Antibody substitutions against a DUF3194 protein

The target was the DUF3194 domain-containing protein from Methanobacteriaceae.

Target sequence: MKKLKSLNQEELDEISDFLSSTAIDYILSKVSSKELLDIDVNIEISYKTELDVDMSIALDFDEFSSCNNELINQTIDISLSALDSFLDSYRE

Starting antibody Fv, numbered sequentially along each chain: VH: QVQLQQSGAELVKPGASVKISCKASGYTFTNYYANWVKQRPGKGLEWIGQISPKYGTTNYNGKFKGKATLTADKSSSTAYMQFSSLTSEDSAVYFCARVPYSTTANGIYWGQGTTLTVSS VL: DIQMTQTTSSLSASLGDRVSISCRASQDILQALNWYQQKPDGTVKLLIHYADSLHSGVPSRFSGSGFGTDYSLTITNLEQEDIATYFCQQPLYLPATFGAGTKLEIK

This is the structural model for those sequences.
């Protein structure tokens, strides 16, 4: 695996947008927008010796459901998996 | 209404360069990637790459790296794809597509396609 | 690169039929699977995203399913306008890759 190049703030902003957009689009593809009251995606990016991304998601539904946690986990999994592939353009 | 209007058909000679345009309307151009796809008769679809007009960043399929160059003009809401050193294998229909800043396909719209013919 | 395989290159069916089109990925794509319709005039439109989510304006007789590596597109109550070629695509792991397509004809 090639190392990430040095990232500027604009590139970090793009990574943040990519993750939040992926998360929101996935959630909206799996639930009705009328049932979902709020989506809060928090992304913390730390770039010291390596890129470290921490992603947390909170959903607020009109109806209560235990599958809420499963949806959040699936959303994080797919977003971070997509990021790995997306970052290939920044390795070299 | 989302619309992607591509430039007209091109007939070019081997070794030449060509630049295909994709003019966007009905949405905020800088909020989406512009993607490019190649379709040869009987060969299916190949992803060429994408450009973010907002960030100016590109991502290329390695197969097309060095062959295709993607650019975008925010002031005209137009994405461009330039090919160099054309060969007969570059004869195809080329599509642009609007793609959200995400891996999801929600909100993907395609242009009408541009036929490129490289005549030897 | 992830290979997307549509083993059926063409299907022939009657109006009102139910058909299913298969697509297999060479590795798990986490349901990140799109279905596109290409009409004979070349027009391409999105039908399904994330394996089973219907795109806005697409008739409900279209549906998608699958997980892991195996996916399908189902069309019920076939209509004349459904004559097209159907492509699957994974956009998750770049480069994005497409299946070879399945051409649907009405006999």
């Amino acid at each position: 695996m090639k190392k990430l190049k040095s990232l500027n703030q604009e590139e970090l902003d793009e990574i943040s947008d990519f993750l939040s957009s992926t998360a929101i689009d996935y959630i909206l593809s799996k639930v009705s927008s009328k049932e979902l009251l709020d989506i809060d995606v928090n992304i913390e990016i730390s770039y010291k010796t390596e890129l470290d991304v921490d992603m947390s998601i909170a959903l607020d539904f009109d109806e209560f459901s235990s599958c809420n946690n499963e949806l959040i986990n699936q959303t994080i999994d797919i977003s971070l998996s997509a990021l790995d592939s997306f970052l290939d353009s920044y390795r070299e | 209404q989302v619309q992607l209007q591509q430039s007209g058909a091109e007939l070019v000679k081997p070794g030449a360069s060509v630049k295909i345009s994709c003019k966007a309307s009905g949405y905020t151009f800088t909020n989406y990637y512009a993607n490019w796809v190649k379709q040869r008769p009987g060969k299916g679809l190949e992803w060429i790459g994408q450009i973010s007009p907002k960030y100016g960043t590109t991502n290329y399929n390695g197969k097309f790296k060095g062959k295709a160059t993607l650019t975008a003009d925010k002031s005209s809401s137009t994405a461009y794809m330039q090919f160099s050193s054309l060969t007969s294998e570059d004869s195809a229909v080329y599509f642009c597509a609007r793609v959200p800043y995400s891996t999801t396909a929600n909100g993907i719209y395609w242009g009408q396609g541009t036929t490129l013919t490289v005549s030897s | 690169d992830i290979q997307m395989t549509q083993t059926t290159s063409s299907l022939s069916a009657s109006l009102g039929d139910r058909v299913s089109i298969s697509c297999r990925a060479s590795q798990d794509i986490l349901q990140a699977l799109n279905w596109y319709q290409q009409k004979p005039d070349g027009t391409v439109k999105l039908l399904i995203h994330y394996a089973d989510s219907l795109h806005s304006g697409v008739p409900s007789r279209f549906s998608g399913s699958g997980f892991g590596t195996d996916y399908s597109l189902t069309i019920t109550n076939l209509e004349q306008e459904d004559i097209a070629t159907y492509f699957c695509q994974q956009p998750l792991y770049l480069p994005a890759t497409f299946g070879a397509g399945t051409k649907l004809e009405i006999k």

Every structure and every change in binding described here was computed, and none was checked by measurement.

Trial 1. We began with VH Y55S. Tyr55, in CDR-H2, lay against target Asp13, Glu14 and Asp17 and hydrogen-bonded to Asp17. With serine introduced, the predicted verdict for binding was severe impairment. The variant could not be placed reliably on the target. Serine keeps a hydroxyl, but probably lacked the reach and broad ring surface needed to cover this acidic stretch of helix.

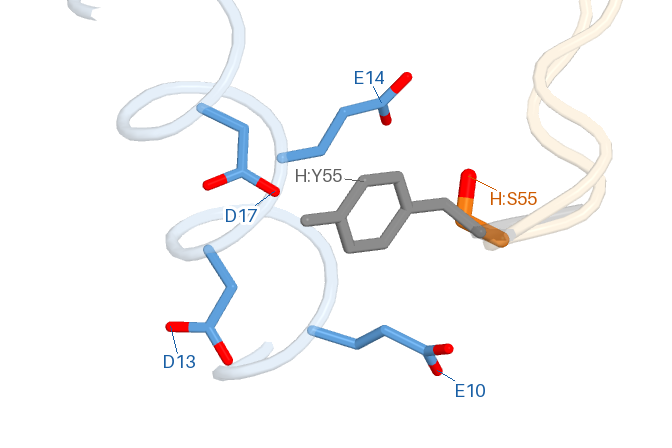
VH Y55S, laid onto the earlier pose beside target Glu10, Asp13, Glu14 and Asp17, with the old side chain gray, the new one orange and target residues blue. Only one of the repeated predictions is pictured each time, with dashes for its possible hydrogen bonds; some don't hold up in repeat predictions, and the text doesn't count them.

Trial 2. Next came VH S52Y with VL S53D. VH Ser52 only grazed target Glu14, while VL Ser53 rested on target Ser29 and hydrogen-bonded to its backbone. The computed call was that binding went sharply down. No dependable pose emerged. Tyrosine may have crowded Glu14, or aspartate may have failed as a hydrogen-bond donor, but the pair could not be separated.

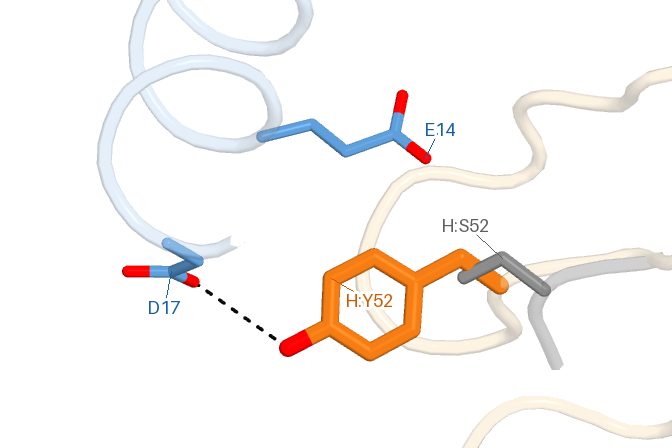
VH S52Y near target Glu14 and Asp17.

Trial 3. VH T57A changed a CDR-H2 threonine that both touched and hydrogen-bonded to target Glu14. This variant was entered as an impaired binder, by prediction. Its placement was uncertain. Alanine has no hydroxyl to offer a carboxylate, so the loss of that bond was a plausible cause.

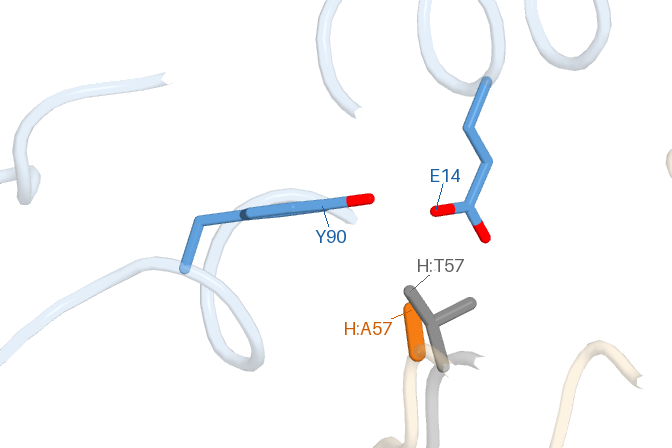
VH T57A near target Glu14 and Tyr90.

Trial 4. We then had VH T103S with VL I29V. VH Thr103, in CDR-H3, touched target Phe18 and Ala82 and made a backbone hydrogen bond to Thr22; VL Ile29 had no lasting contact. As for predicted binding, it was essentially unaffected. Serine kept the backbone bond but gave up the packing, while VL Leu92 reached target Ile78. The threonine methyl seemed dispensable in this setting, and the starting design remained the current lead.

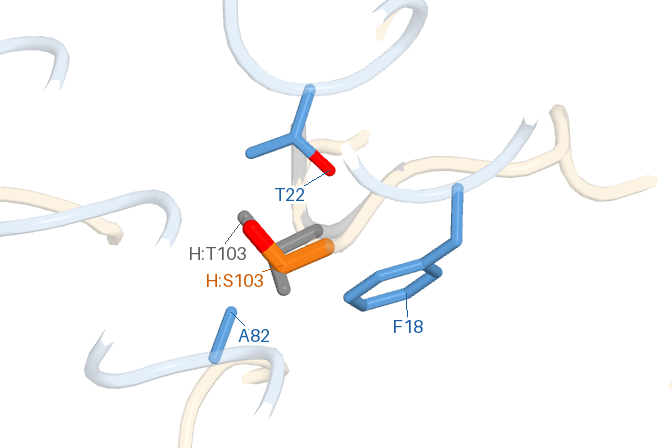
VH T103S near target Phe18, Thr22 and Ala82.

Trial 5. This trial paired VH Y55K with VH Y101F. Tyr55 covered target Asp13, Glu14 and Asp17, and Tyr101 made a backbone hydrogen bond to target Ser21. With both introduced, the expected verdict was severe impairment. There was no trustworthy pose. Lysine might look suited to an acidic patch, but charge apparently could not replace the ring, although Y101F may have shared the blame.

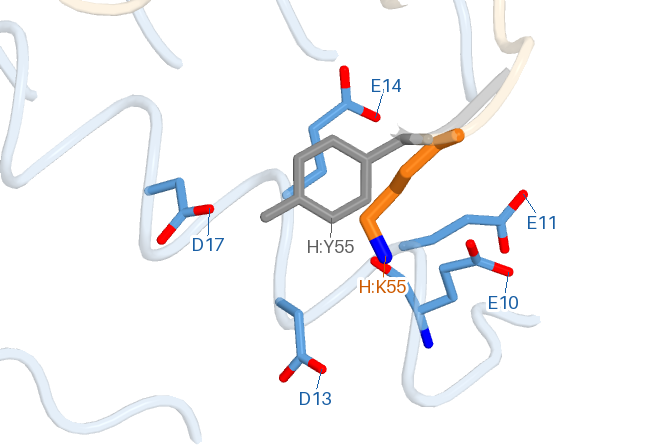
VH Y55K, laid onto the earlier pose beside target Glu10, Glu11, Asp13, Glu14 and Asp17.

Trial 6. VH Y55R, VH S102T and VL L30H came together. VH Tyr55 lay on the acidic patch, VH Ser102 touched target Ser21 and Thr22 and hydrogen-bonded to Asp25, and VL Leu30 leaned on target Ile78. Here the call was a steep drop in predicted binding. The complex could not be modelled with confidence. Losing Tyr55 was the natural suspect, given trial 1, but no substitution was isolated.

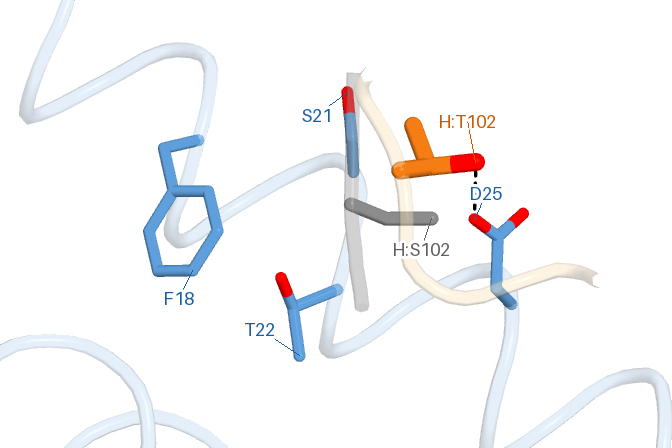
VH S102T near target Phe18, Ser21, Thr22 and Asp25.

Trial 7. The substitutions were VH Y33F and VH Y101Q. Tyr33, in CDR-H1, hydrogen-bonded to target Glu14, and Tyr101 had its backbone bond to target Ser21. The computed entry read as an improved binder, and this became the current lead. Phe33 now lay against target Phe18 and Phe86, and Gln101 kept the backbone bond. VH Asn59 moved from target Ser89 to a hydrogen bond with the Phe86 backbone, while VH Thr103 lost its bond to target Thr22. Dropping the hydroxyl may have let ring 33 settle among aromatic neighbors, though this trial could not divide the credit.

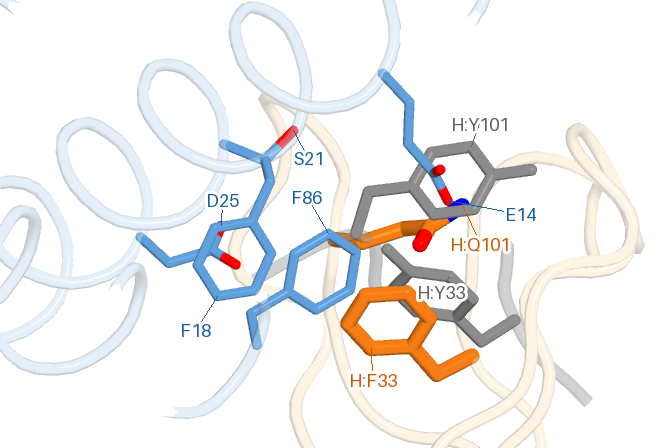
VH Y101Q and Y33F near target Glu14, Phe18, Ser21, Asp25 and Phe86.

Trial 8. VH S52N, K54G and T104G were made on that lead. Ser52 brushed target Glu14, Lys54 formed a salt bridge with Asp17, and Thr104 by then only skimmed Asp25. On the matter of these three, modelled binding improved, and all were carried forward. Asn52 hydrogen-bonded to Glu14, Gly54 made no consistent contact, and Gly104 stayed at the fringe of Asp25. VH Thr103 also regained its bond to target Thr22. The amide's longer reach or the freedom glycine gives a loop could have helped; either way, the salt bridge was expendable in this combination.

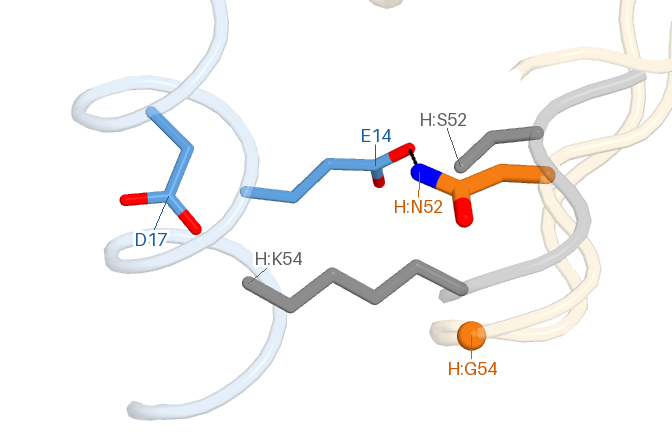
VH S52N and K54G near target Glu14 and Asp17.

Trial 9. VH S102H replaced the serine that sat against target Ser21 and Thr22 and hydrogen-bonded to Asp25. With histidine in place, the predicted verdict was impairment. His102 touched those same residues but made no hydrogen bond. Its ring was probably too bulky for a position so close to the target helix.

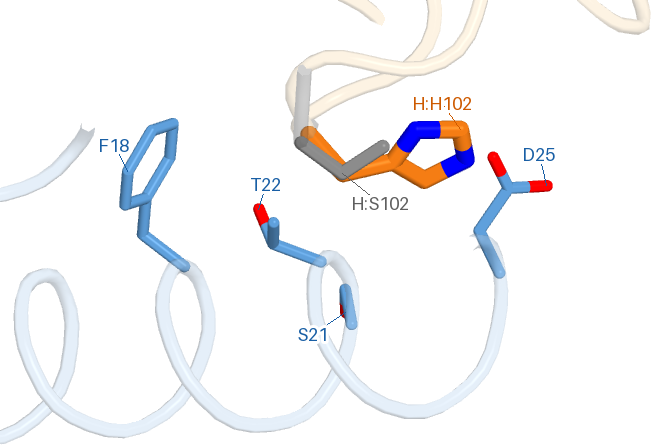
VH S102H near target Phe18, Ser21, Thr22 and Asp25.

Trial 10. VL A32V changed a CDR-L1 alanine that scarcely reached target Ile78. The call was that computed binding went up, and the variant became the current lead. Val32 pressed against Ile78, although VL Tyr50 let go of that residue and VH Phe33 lost target Phe18. The branched, nonpolar side chain likely filled a small gap beside the isoleucine.

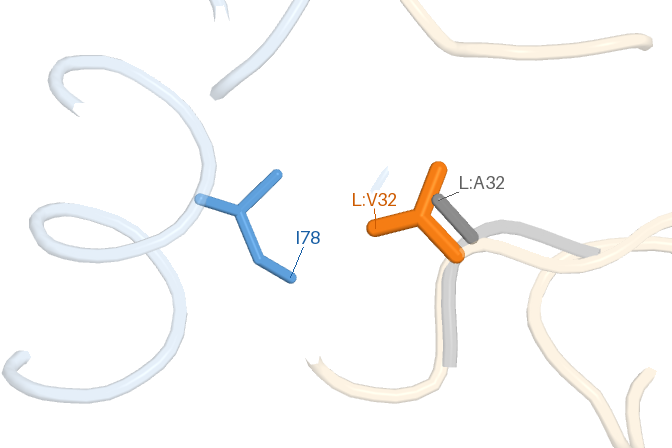
VL A32V beside target Ile78.

Trial 11. VH Q101Y restored the original tyrosine where glutamine made only glancing contact with target Asp17, Phe18 and Ser21. Its entry was a predicted impaired binder. Tyr101 hydrogen-bonded to target Glu14 and lay against Asp17 and Phe18, but VH Thr103 lost its bond to Thr22 and VL Leu92 lost Ile78. The ring may have won its contacts by displacing its neighbors. This suggested that glutamine had contributed in trial 7.

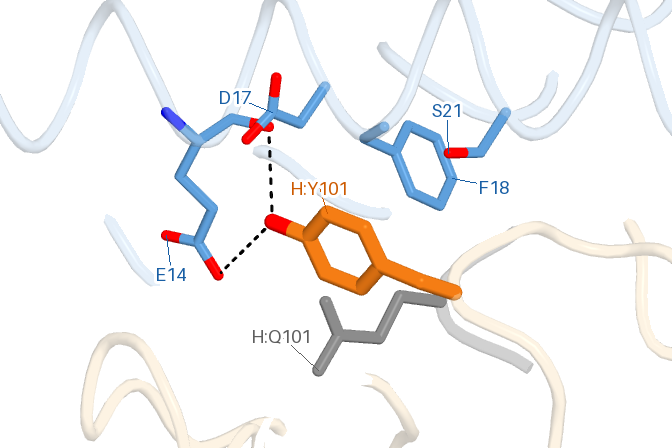
VH Q101Y near target Glu14, Asp17, Phe18 and Ser21.

Trial 12. VL Y50K altered the CDR-L2 tyrosine that spread across target Asp25, Tyr26 and Ser29 and made a backbone hydrogen bond to Lys30. As for binding, it was predicted to suffer badly. No reliable pose was found. A flexible lysine presumably could not supply the same flat surface, and its charge may have been unwelcome near Lys30.

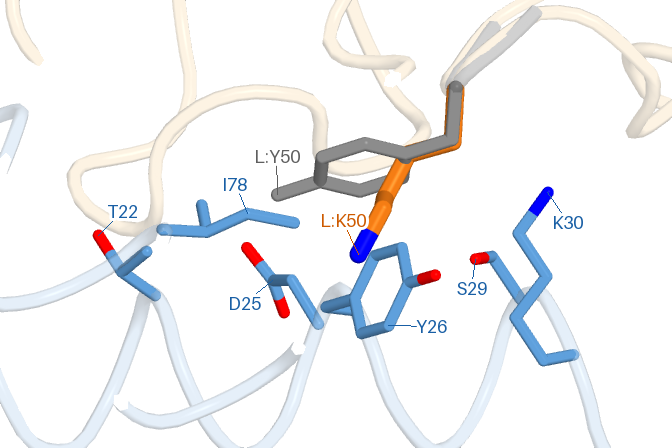
VL Y50K, laid onto the earlier pose beside target Thr22, Asp25, Tyr26, Ser29, Lys30 and Ile78.

Trial 13. VH S102G removed the side chain that touched target Ser21 and Thr22 and bonded to Asp25. With glycine introduced, the expected verdict was no real change, and the current lead stood. Gly102 only brushed target Phe18 and Thr22, but VH Phe33 regained Phe18, VH Thr57 reached Phe86, and VH Gln101 made a backbone bond to Ser21. Those gains may have offset the losses. Beside the histidine result, this suggested that small size mattered more than the Asp25 bond.

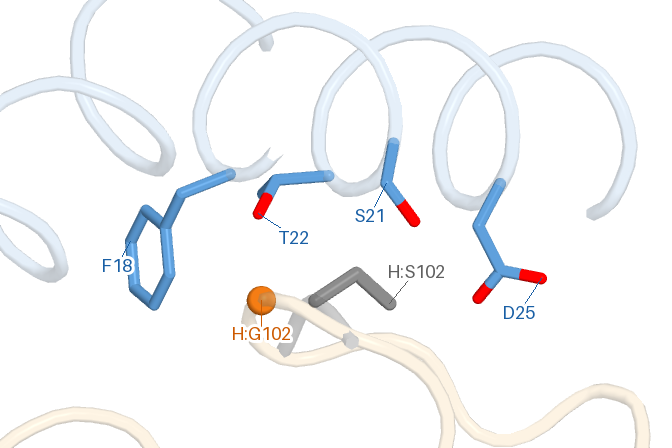
VH S102G near target Phe18, Ser21, Thr22 and Asp25.

Trial 14. VL L30I came with VL L92I. Leu30 touched target Asp77 and Ile78 and made a backbone bond to Gln74, while Leu92, in CDR-L3, lay on Ile78, Ser81 and Ala82. The call on predicted binding was flat, so neither was kept. Ile30 preserved the leucine's contacts, and Ile92 kept all but Ser81. This patch seemed to accept either shape of aliphatic side chain.

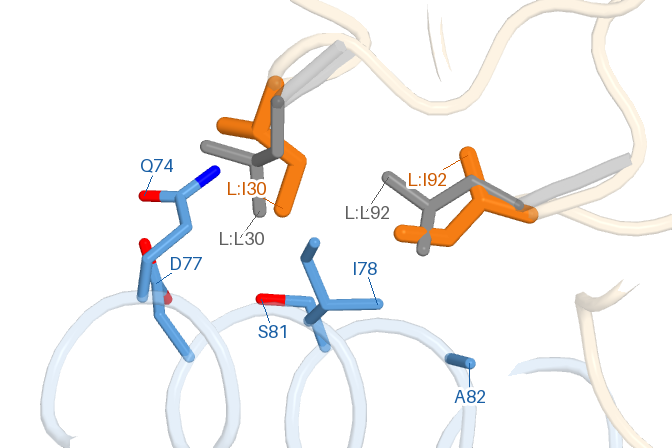
VL L30I and L92I near target Gln74, Asp77, Ile78, Ser81 and Ala82.

Trial 15. VH F33Y, S102A and T103L were combined. Phe33 rested on target Phe86, Ser102 touched Ser21 and Thr22 and bonded to Asp25, and Thr103 held Thr22 through packing and a backbone bond. The computed entry was an impaired binder. Tyr33 only grazed target Phe18 and Phe86, Ala102 lost the Asp25 bond, and Leu103 added contact with Ala82. Looser aromatic packing was one possible cause, but the three changes could not be disentangled.

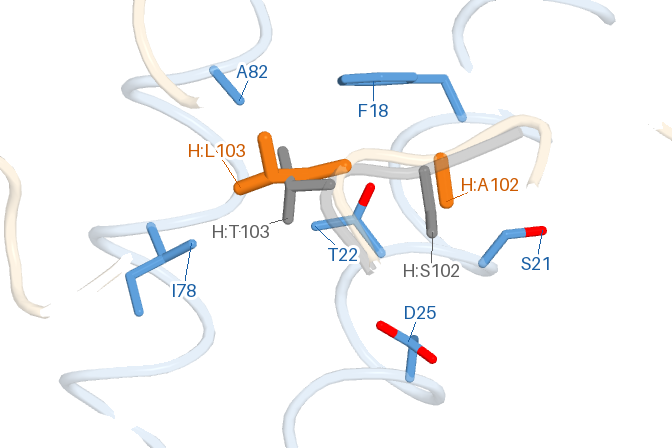
VH T103L and S102A near target Phe18, Ser21, Thr22, Asp25, Ile78 and Ala82.

Trial 16. VH Q50K was paired with VH S102Q. Gln50 lightly touched target Phe86, and Ser102 had its usual contacts with Ser21, Thr22 and Asp25. On this pair, modelled binding suffered heavily. Lys50 found no steady partner, and Gln102 touched Asp25 without bonding to it. VH Asn52 lost its bond to target Glu14, and VH Tyr55 slipped off Glu10 and Asp13. Bulk at 102, an unpaired charge at 50, or both may have unsettled CDR-H2.

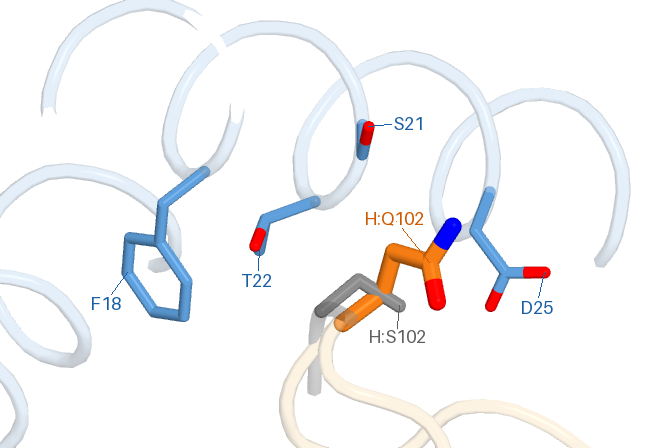
VH S102Q near target Phe18, Ser21, Thr22 and Asp25.

Trial 17. This trial made VH F33Y, Q101Y and S102A. Phe33 lay on target Phe86, Gln101 skimmed Asp17, Phe18 and Ser21, and Ser102 touched Ser21 and Thr22 and bonded to Asp25. With these introduced, the predicted verdict was impairment. Both tyrosines made only faint contact, and Ala102 kept its packing without the hydrogen bond. Q101Y had been unfavorable alone and might account for the result, leaving the other two unresolved.

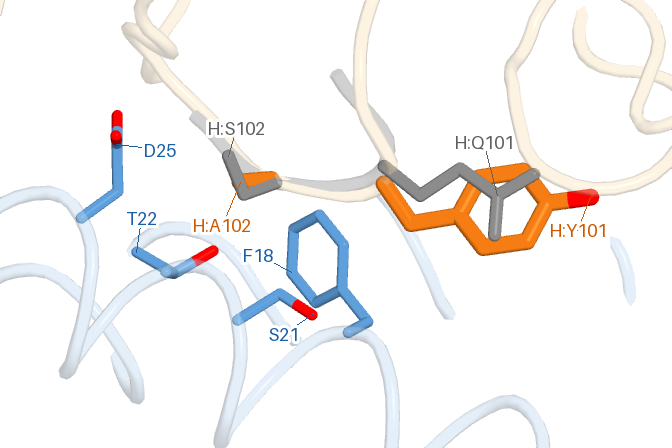
VH S102A and Q101Y near target Phe18, Ser21, Thr22 and Asp25.

The best design overall was the lead from trial 10, carrying VH Y33F, S52N, K54G, Y101Q and T104G, and VL A32V. It had a confidently modelled interface and was predicted to bind far better than the start.

Final sequence: VH: QVQLQQSGAELVKPGASVKISCKASGYTFTNYFANWVKQRPGKGLEWIGQINPGYGTTNYNGKFKGKATLTADKSSSTAYMQFSSLTSEDSAVYFCARVPQSTGANGIYWGQGTTLTVSS VL: DIQMTQTTSSLSASLGDRVSISCRASQDILQVLNWYQQKPDGTVKLLIHYADSLHSGVPSRFSGSGFGTDYSLTITNLEQEDIATYFCQQPLYLPATFGAGTKLEIK

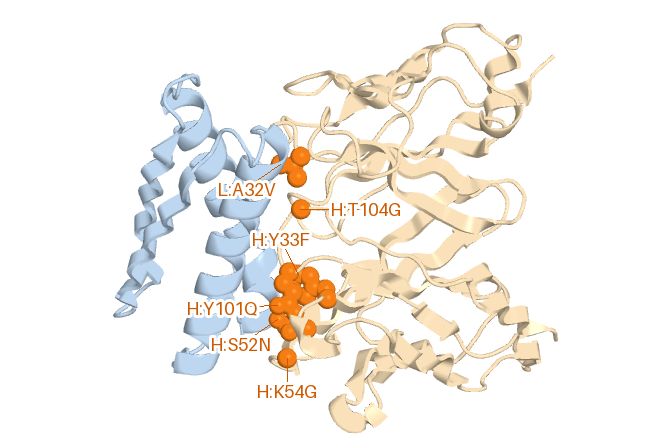
The whole final complex, with the target pale blue, the binder pale orange and side chains that differ from the start as orange spheres.

So what did this target want? On its acidic stretch, from Glu10 to Asp17, the predictions favored tyrosine at VH 55, with neutral hydrogen-bond donors, VH Thr57 and Asn52, facing Glu14. They favored another tyrosine at VL 50, across target Asp25, Tyr26 and Ser29. Nonpolar surfaces were best met in kind, with VL Val32 and leucine or isoleucine at VL 30 and 92 around target Ile78. VH Phe33 against target Phe86 fit that pattern, though it was never tested alone. In CDR-H3, the predictions preferred glutamine to tyrosine at VH 101, and serine or glycine at VH 102.

They argued against bulk at VH 102, against removing the hydroxyl at VH 57, and above all against trading VH Tyr55 or VL Tyr50 for a small or positively charged side chain. Acidic as the target was, no variant that added a lysine or arginine was predicted to bind better.